Fitting a helical minibinder to a bacterial DUF1330 protein

The chemical problem at this site was how to cover a patchy surface. The target, a bacterial DUF1330 domain-containing protein, presented leucines, alanines and a proline among glutamines, serines and glutamates, mostly on helices. A binder had to bury the greasy parts without leaving their polar neighbors stripped of water and short of partners.

Target sequence: MNKQNLSRRQFLGSSSAAGLAIASGLGVTQSANAHVVEINAISPTQEQLQEFLALPEQPVVMVNLLKFKADGGAAEYAKYSAGVGPLLEKVGARIIFSSTTAMCFLGNGDWDAIALVEYPRPAALLQMSSSPEYQAIAGFRQDGLAGQINYAVWQNA

Starting binder, 93 residues: GEEERDETIRLNQKKFSATMGELVAKSEDLKLMVRILKVLKSSSEAMADHFKNKEEMAKEFSETVDEVNELLAEVKAALAGEGGDEGEEEEEE

Computed backbone of the complex, before any changes:
Amino acid sequence: MNKQNLSRRQFLGSSSAAGLAIASGLGVTQSANAHVVEINAISPTQEQLQEFLALPEQPVVMVNLLKFKADGGAAEYAKYSAGVGPLLEKVGARIIFSSTTAMCFLGNGDWDAIALVEYPRPAALLQMSSSPEYQAIAGFRQDGLAGQINYAVWQNA
Amino acid sequence: GEEERDETIRLNQKKFSATMGELVAKSEDLKLMVRILKVLKSSSEAMADHFKNKEEMAKEFSETVDEVNELLAEVKAALAGEGGDEGEEEEEE
Repeated sequence: MNKQNLSRRQFLGSSSAAGLAIASGLGVTQSANAHVVEINAISPTQEQLQEFLALPEQPVVMVNLLKFKADGGAAEYAKYSAGVGPLLEKVGARIIFSSTTAMCFLGNGDWDAIALVEYPRPAALLQMSSSPEYQAIAGFRQDGLAGQINYAVWQNA
Repeated sequence: GEEERDETIRLNQKKFSATMGELVAKSEDLKLMVRILKVLKSSSEAMADHFKNKEEMAKEFSETVDEVNELLAEVKAALAGEGGDEGEEEEEE
């Protein structure tokens, strides 16, 4: 008999103020659907940011699973890629793997590209992404992507 | 233009600052609060330097740095109180 609580939860989850605060932390342009589903995949939630900042201060690899917008998304993202290299170097990060998806061998993932970027500490990512230089090119990433998932992982070998 | 780009960068930084502030306000972990505030301080300093030739914008971000330093001092004082008599002293700066 808890159907009323489920309905109230979904109403509360639609607050626009909280969604704008989360989305603006790492982006230049806001989507109208900033907080709910796959569209929120362009910015982390507050809980994800808190968990990320709480990680041990050691080298971390960011796994980027990227889906480009149809008709020009890859080209738009390439503008971001051309600009981000110097910014990565400035914080001591490096691209350790860059790729284009050939096919989805198993499962239902529909990702166009996978890239691995190593940061010397989790905070280095936020230092870069919150810099004015990064904000000047962040729009190219947002305009190029239809979706993304990022994992922070520990490299074992 | 360039003025629209600068305004977008400024607004994005203000939203970032608000998000970091909300995380600090929600946190019960004083060490985590220090990490969040250090990131926000570094970001705000970079913005103040970026806009150093735009007096009004540079002042806005410098004021944010001052506010963050005050919060850092409060959180670090609270950490020292929790630690009590741990024995080891760390030099600042």

All structures and outcomes here came from computational prediction, and real binding may differ.

At the start, the binder's first helix ran from Ile9, against target Pro132, Gln135 and Ala136, to Leu23, against target Gln46 and Leu49. Its second helix ran from Leu32, on target Gln50, Leu53 and Ala54, to Met47 and His50, on target Pro132. Each mutant carried several binder swaps and was compared with the current lead, initially this design.

The mutant p.Phe16Met + p.Glu22Lys + p.Leu23Phe ranked far worse. Binder Phe16 had rested on target Ser130, Glu22 had hydrogen-bonded to target Gln46, and Leu23 had covered target Gln46 and Leu49. With two shapes changed and a charge reversed, the binder could not be placed reliably, and no single swap could be blamed.

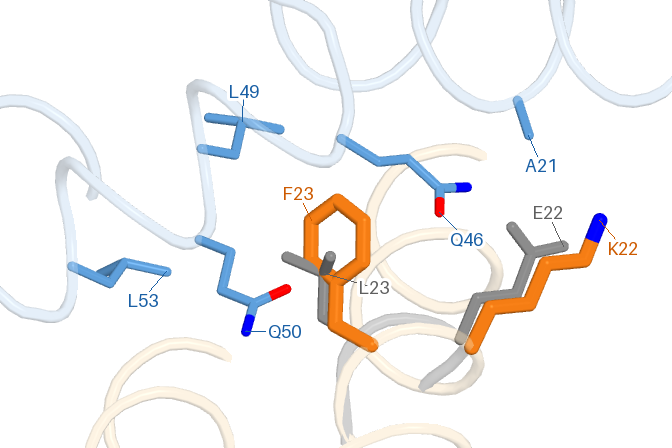
Binder p.Leu23Phe and p.Glu22Lys laid onto the earlier pose near target Gln46 and Leu49, with old side chains gray, new ones orange and target residues blue. Only one of the repeated predictions is pictured each time, with dashes for its possible hydrogen bonds; the discussion ignores those that don't recur across predictions.

With p.Glu22Ala + p.Arg35Gln + p.Val39Thr, the modelled interface deteriorated sharply. The binder shifted, and its Ala22 only grazed target Gln46. Binder Gln35 hydrogen-bonded to target Glu57 but lacked the arginine's bond to the target Leu55 backbone, while Thr39 still met target Leu126. Losing two hydrogen bonds and putting a hydroxyl against a leucine plausibly outweighed the new bond.

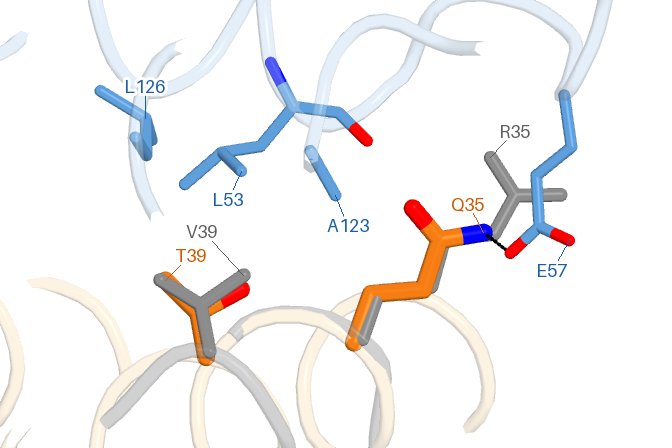
Binder p.Arg35Gln and p.Val39Thr near target Glu57 and Leu126, with the old binder laid onto the new pose.

The calculation strongly disfavored p.Ile9Met + p.Lys15Leu + p.His50Ile. No dependable arrangement emerged. Binder Lys15 had made no lasting contact, but Ile9 and His50 had both touched target Pro132, so reshaping the two together may have spoiled the fit around that ring.

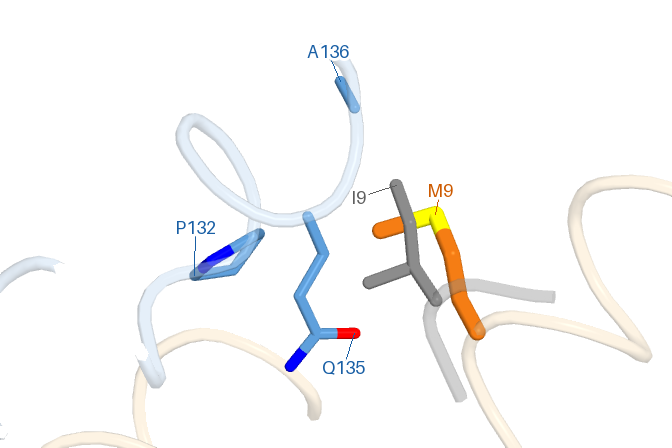
Binder p.Ile9Met beside target Pro132, Gln135 and Ala136.

The combination p.Leu23Met + p.His50Phe + p.Glu90Asp also ranked far worse, leaving the binder's position uncertain. It altered the contacts with target Leu49 and Pro132, at opposite ends of the site, and shortened an acid in the binder's tail. These fairly conservative changes offered no obvious explanation.

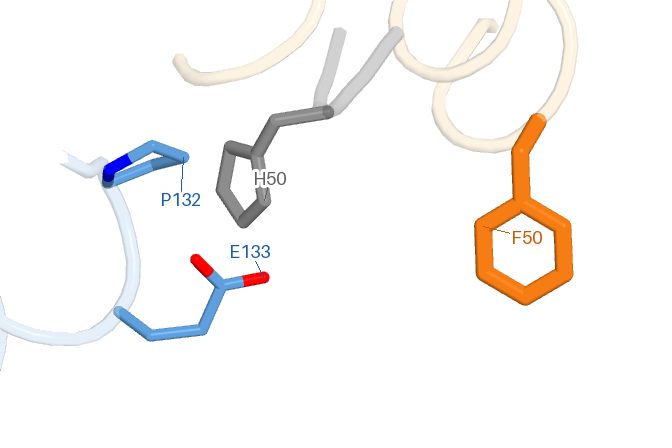
Binder p.His50Phe laid onto the earlier pose beside target Pro132 and Glu133.

For p.Ile9Val + p.Phe16Ile, the prediction was a less stable complex. In a shifted pose, binder Val9 kept target Pro132 and Gln135 but no longer reached Ala136, and binder Ile16 still met target Ser130. Both side chains were smaller and probably filled the interface less completely.

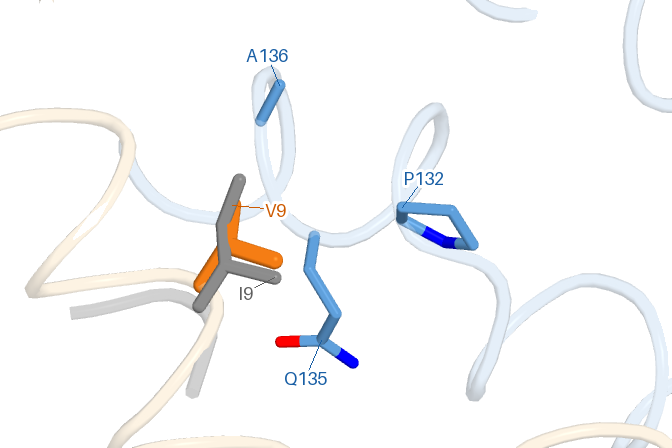
Binder p.Ile9Val with target Pro132, Gln135 and Ala136.

The mutant p.Gln13Ser + p.Phe16Gln + p.His50Gln was heavily disfavored, and its docking could not be resolved. Binder Gln13 had only brushed target Ser130. The other swaps replaced the rings against target Ser130 and Pro132 with flexible amides, perhaps sacrificing useful flat surfaces.

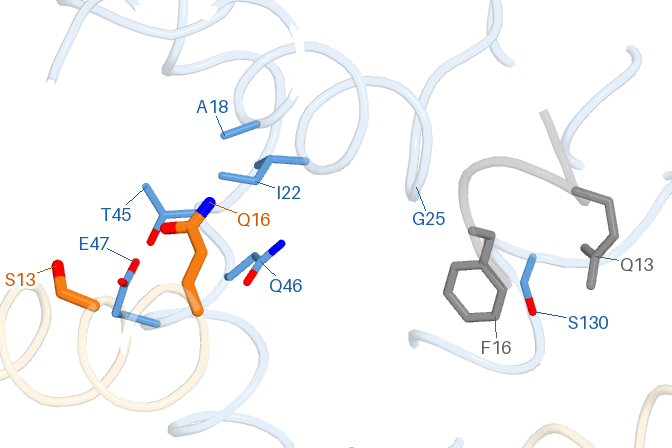
Binder p.Phe16Gln and p.Gln13Ser laid onto the earlier pose, with target residues including Gln46 and Ser130.

Introducing p.Ile9Pro + p.Lys15Phe + p.Leu23Phe was predicted to destabilize the complex severely. No trustworthy pose remained. Proline lacks the amide hydrogen that a helix needs, so it may have distorted the binder where Ile9 had met target Pro132, although the two new rings could also have contributed.

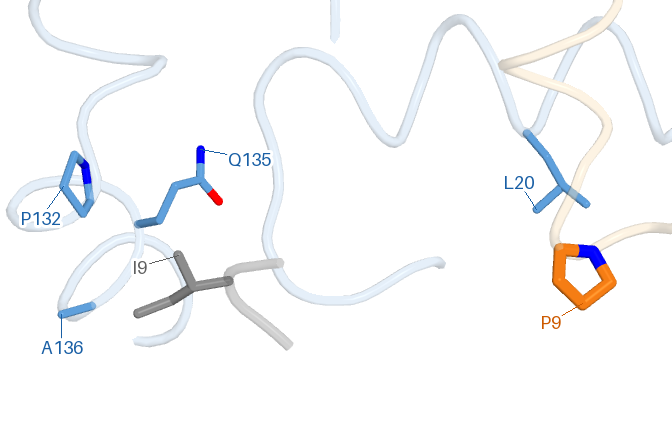
Binder p.Ile9Pro laid onto the earlier pose near target Pro132, Gln135 and Ala136.

The mutant p.Met47Tyr + p.His50Phe + p.Glu67Ser ranked better and became the current lead, with all three swaps carried forward. Binder Met47 had touched only target Pro132. In the adjusted pose, Tyr47 lay across target Ser130, Ser131 and Pro132 and hydrogen-bonded to the Ser130 backbone. Binder Phe50 kept the proline contact, and Ser67 stayed clear of the target. Aromatic faces pair well with proline, which suggested a reason for the gain. Phe50 had also appeared in a much poorer mutant, however, so tyrosine was the likelier contributor, though it was never tested alone.

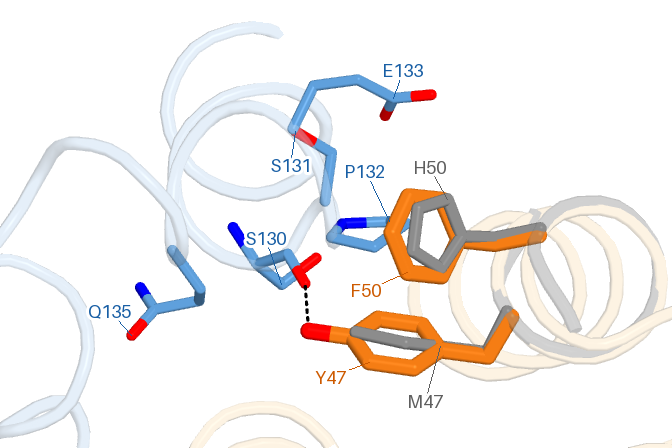
Binder p.Met47Tyr and p.His50Phe around target Ser130, Ser131 and Pro132, with the old binder laid onto the new pose.

Against this lead, p.Ser43Tyr + p.Phe50Val ranked far worse and gave no credible placement. Binder Ser43 had hydrogen-bonded to target Ser130, where a tyrosine may have been too large, and valine offered target Pro132 less surface than phenylalanine had.

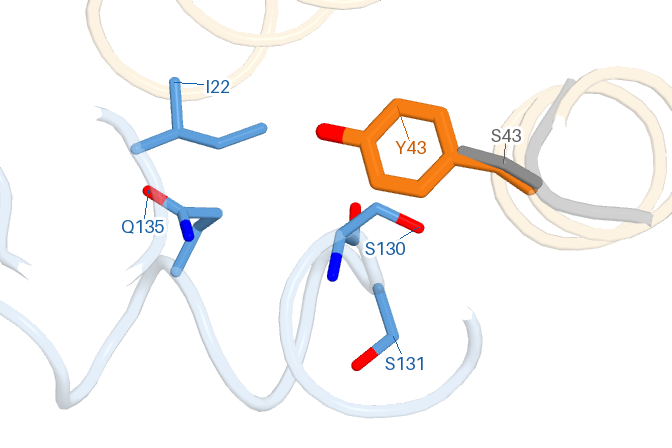
Binder p.Ser43Tyr laid onto the earlier pose near target Ser130, Ser131 and Gln135.

The calculation came down heavily against p.Met20Gln + p.Ala25Tyr + p.Arg35Leu. The complex was left undefined. In the lead, binder Arg35 had hydrogen-bonded to the backbone of target Leu53, Ala54 and Leu55 and formed a salt bridge with target Glu57, none of which a leucine side chain could do. Binder Gln20 also put a polar group where methionine had covered target Leu49 and Leu53, whereas Ala25 had been peripheral.

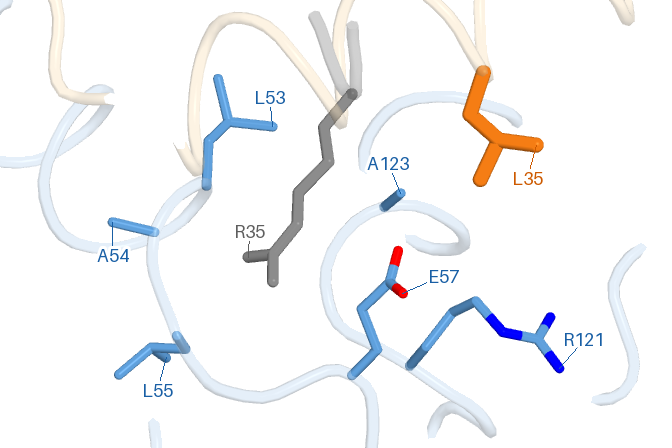
Binder p.Arg35Leu laid onto the earlier pose beside target Leu53, Ala54, Leu55 and Glu57.

With p.Val39Arg + p.Leu71Trp, the modelled interface deteriorated. Binder Val39 had sat on target Ala123 and Leu126, whereas the arginine met Leu126 and Gln127. Binder Trp71 picked up target Arg8 and Phe11, outside the main site. The pose moved, and despite other new contacts, binder Arg35 lost its salt bridge and its bond to the target Ala54 backbone, a possible source of the penalty.

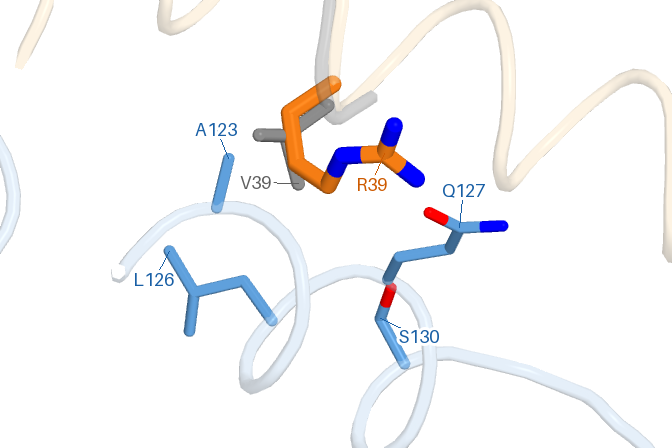
Binder p.Val39Arg among target Ala123, Leu126, Gln127 and Ser130.

The pair p.Met20Val + p.Val24Tyr was disfavored. Binder Val20 scarcely reached target Leu49, where methionine had covered both it and Leu53, and binder Tyr24 found no stable partner. As the binder shifted, its Val39 also left target Ala123. The shorter side chain at position 20 probably left the leucines less well buried.

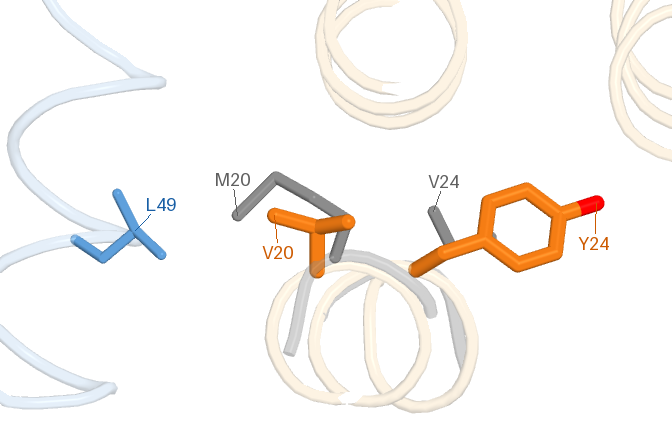
Binder p.Met20Val and p.Val24Tyr with target Leu49, the old binder laid onto the new pose.

A large drop in rank followed p.Ile9His + p.Leu32Phe + p.Glu74Ser, with no convincing binding geometry. Binder Glu74 had been marginal, but histidine brought polarity to the contact with target Pro132 and Ala136, and phenylalanine added bulk against target Leu53 and Ala54. Either could have upset an aliphatic fit.

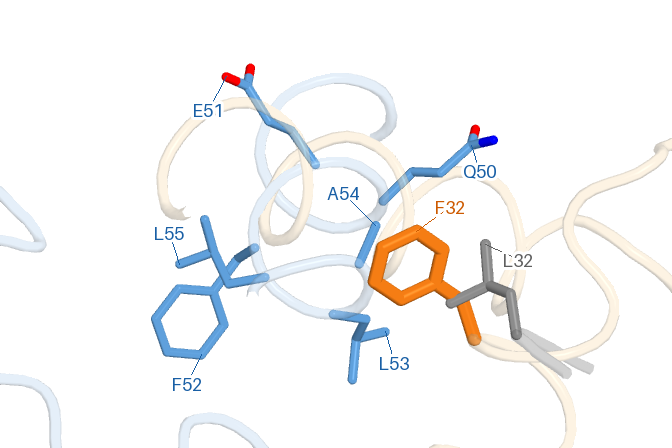
Binder p.Leu32Phe laid onto the earlier pose near target Gln50, Leu53 and Ala54.

The calculation favored p.Asn12Glu + p.Leu23Met, and both swaps entered the current lead. Binder Glu12 stayed against target Gln135 without the asparagine's hydrogen bond, and Met23 touched the same target residues as the leucine had: Gln46, Leu49 and Gln50. As the pose shifted, binder Ser43 moved its hydrogen bond to the target Ser130 backbone, while binder Met20 lost target Leu53 and Arg35 lost its bond to target Ala54. These contacts did not clearly explain the gain, and since Met23 had also occurred in a much poorer mutant, any benefit from it seemed to depend on context.

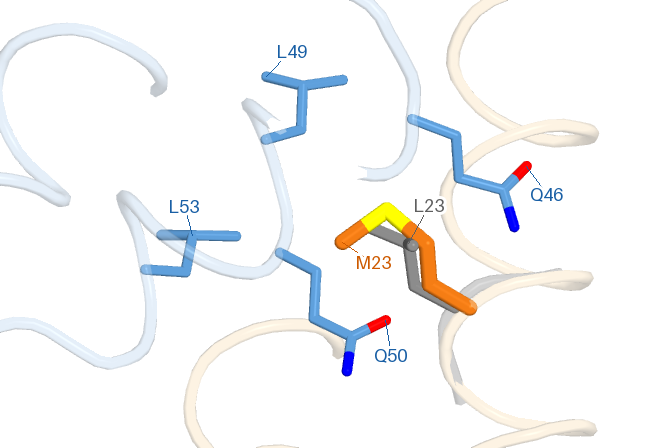
Binder p.Leu23Met against target Gln46, Leu49, Gln50 and Leu53.

On this background, p.Met23Phe + p.Ser42His ranked worse. Yet in the altered pose binder Phe23 added target Leu53 to its contacts, His42 settled against target Gln127, and Met20 gained contact with target Leu49 and Leu53. The contacts did not account for the decline, although every mutant carrying Phe23 had lost ground.

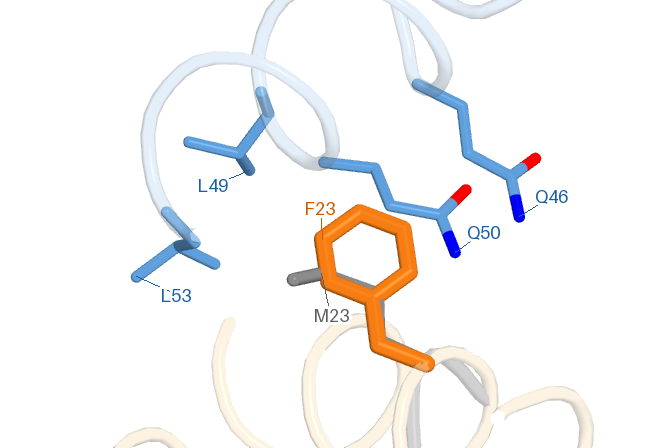
Binder p.Met23Phe near target Gln46, Leu49, Gln50 and Leu53, with the old binder laid onto the new pose.

The swaps p.Ile9Met + p.Met23Asn + p.Ser43Leu were predicted to destabilize the complex greatly, and no reliable pose was found. Leucine could not supply binder Ser43's hydrogen bond to the target Ser130 backbone, asparagine was short and polar for target Leu49, and the branched contact with target Pro132 was altered too.

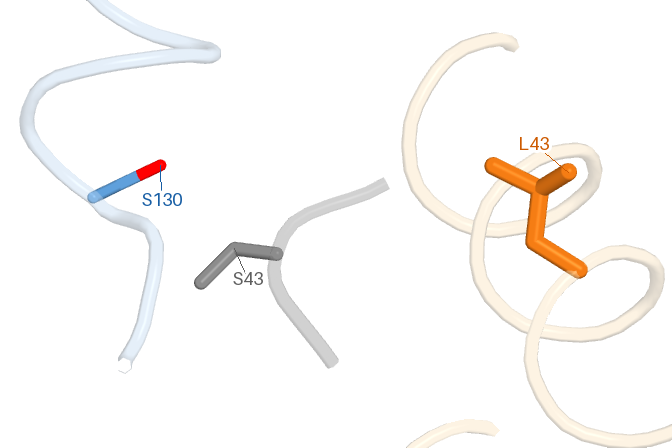
Binder p.Ser43Leu laid onto the earlier pose beside target Ser130.

The mutant p.Glu12Leu + p.Leu32Met + p.Ala46Arg ranked far below the lead, its orientation undetermined. Binder Ala46 had lain against target Pro132, possibly with little room for arginine, but the simultaneous changes opposite target Gln135 and Leu53 prevented a firm assignment.

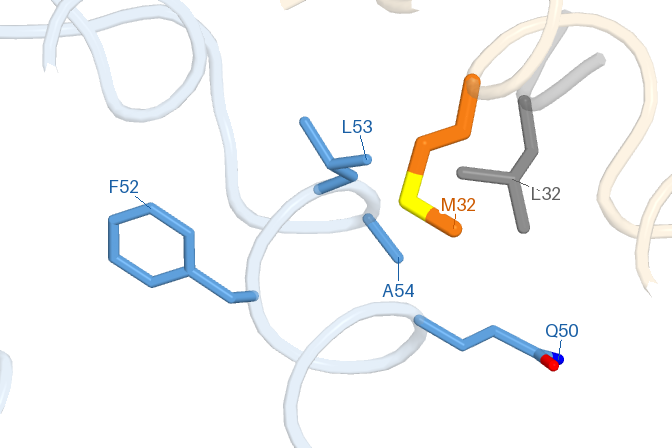
Binder p.Leu32Met laid onto the earlier pose near target Gln50, Leu53 and Ala54.

With p.Phe16Trp + p.Ala46Ser, the predicted complex was less stable. Binder Trp16 and Ser46 kept their respective contacts with target Ser130 and Pro132. Binder Arg35 regained its bond to the target Ala54 backbone, but Glu12 lost target Gln135. The larger ring or the hydroxyl beside proline may have fitted less well.

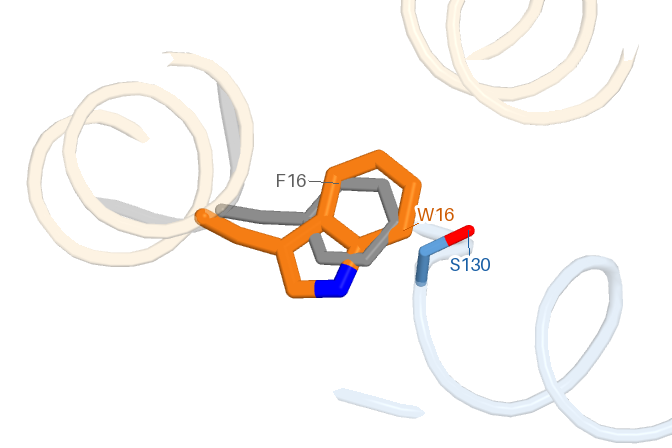
Binder p.Phe16Trp against target Ser130.

The best design overall therefore carried p.Asn12Glu + p.Leu23Met + p.Met47Tyr + p.His50Phe + p.Glu67Ser. It ranked far better than the start, and its interface was predicted with confidence.

Final binder: GEEERDETIRLEQKKFSATMGEMVAKSEDLKLMVRILKVLKSSSEAYADFFKNKEEMAKEFSETVDSVNELLAEVKAALAGEGGDEGEEEEEE

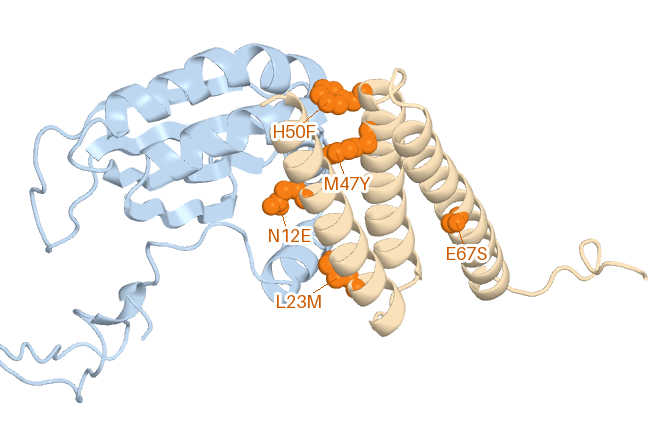
The final complex, with the target pale blue, the binder pale orange and side chains that differ from the start as orange spheres.

Taken together, the predictions favored surrounding target Pro132 with nonpolar surface: a branched Ile9, a small Ala46 and aromatic Tyr47 and Phe50 on the binder. Beside target Ser130 they favored binder Phe16 and a small hydrogen-bonding Ser43, with Glu12 against target Gln135. Across the target's leucines they favored aliphatic side chains at binder positions 20, 23, 32 and 39, with Glu22 beside target Gln46. Binder Arg35 supplied both hydrogen bonds to the target Leu53 and Leu55 backbone and a positive charge for target Glu57.

The calculation disfavored mutants that replaced this arginine, enlarged binder positions 39, 43 or 46, shortened 9 or 20, exchanged Phe16, or put phenylalanine at 23 or 32. Because swaps always came in groups, these preferences remained inferences, but added contacts alone did not guarantee a better predicted complex.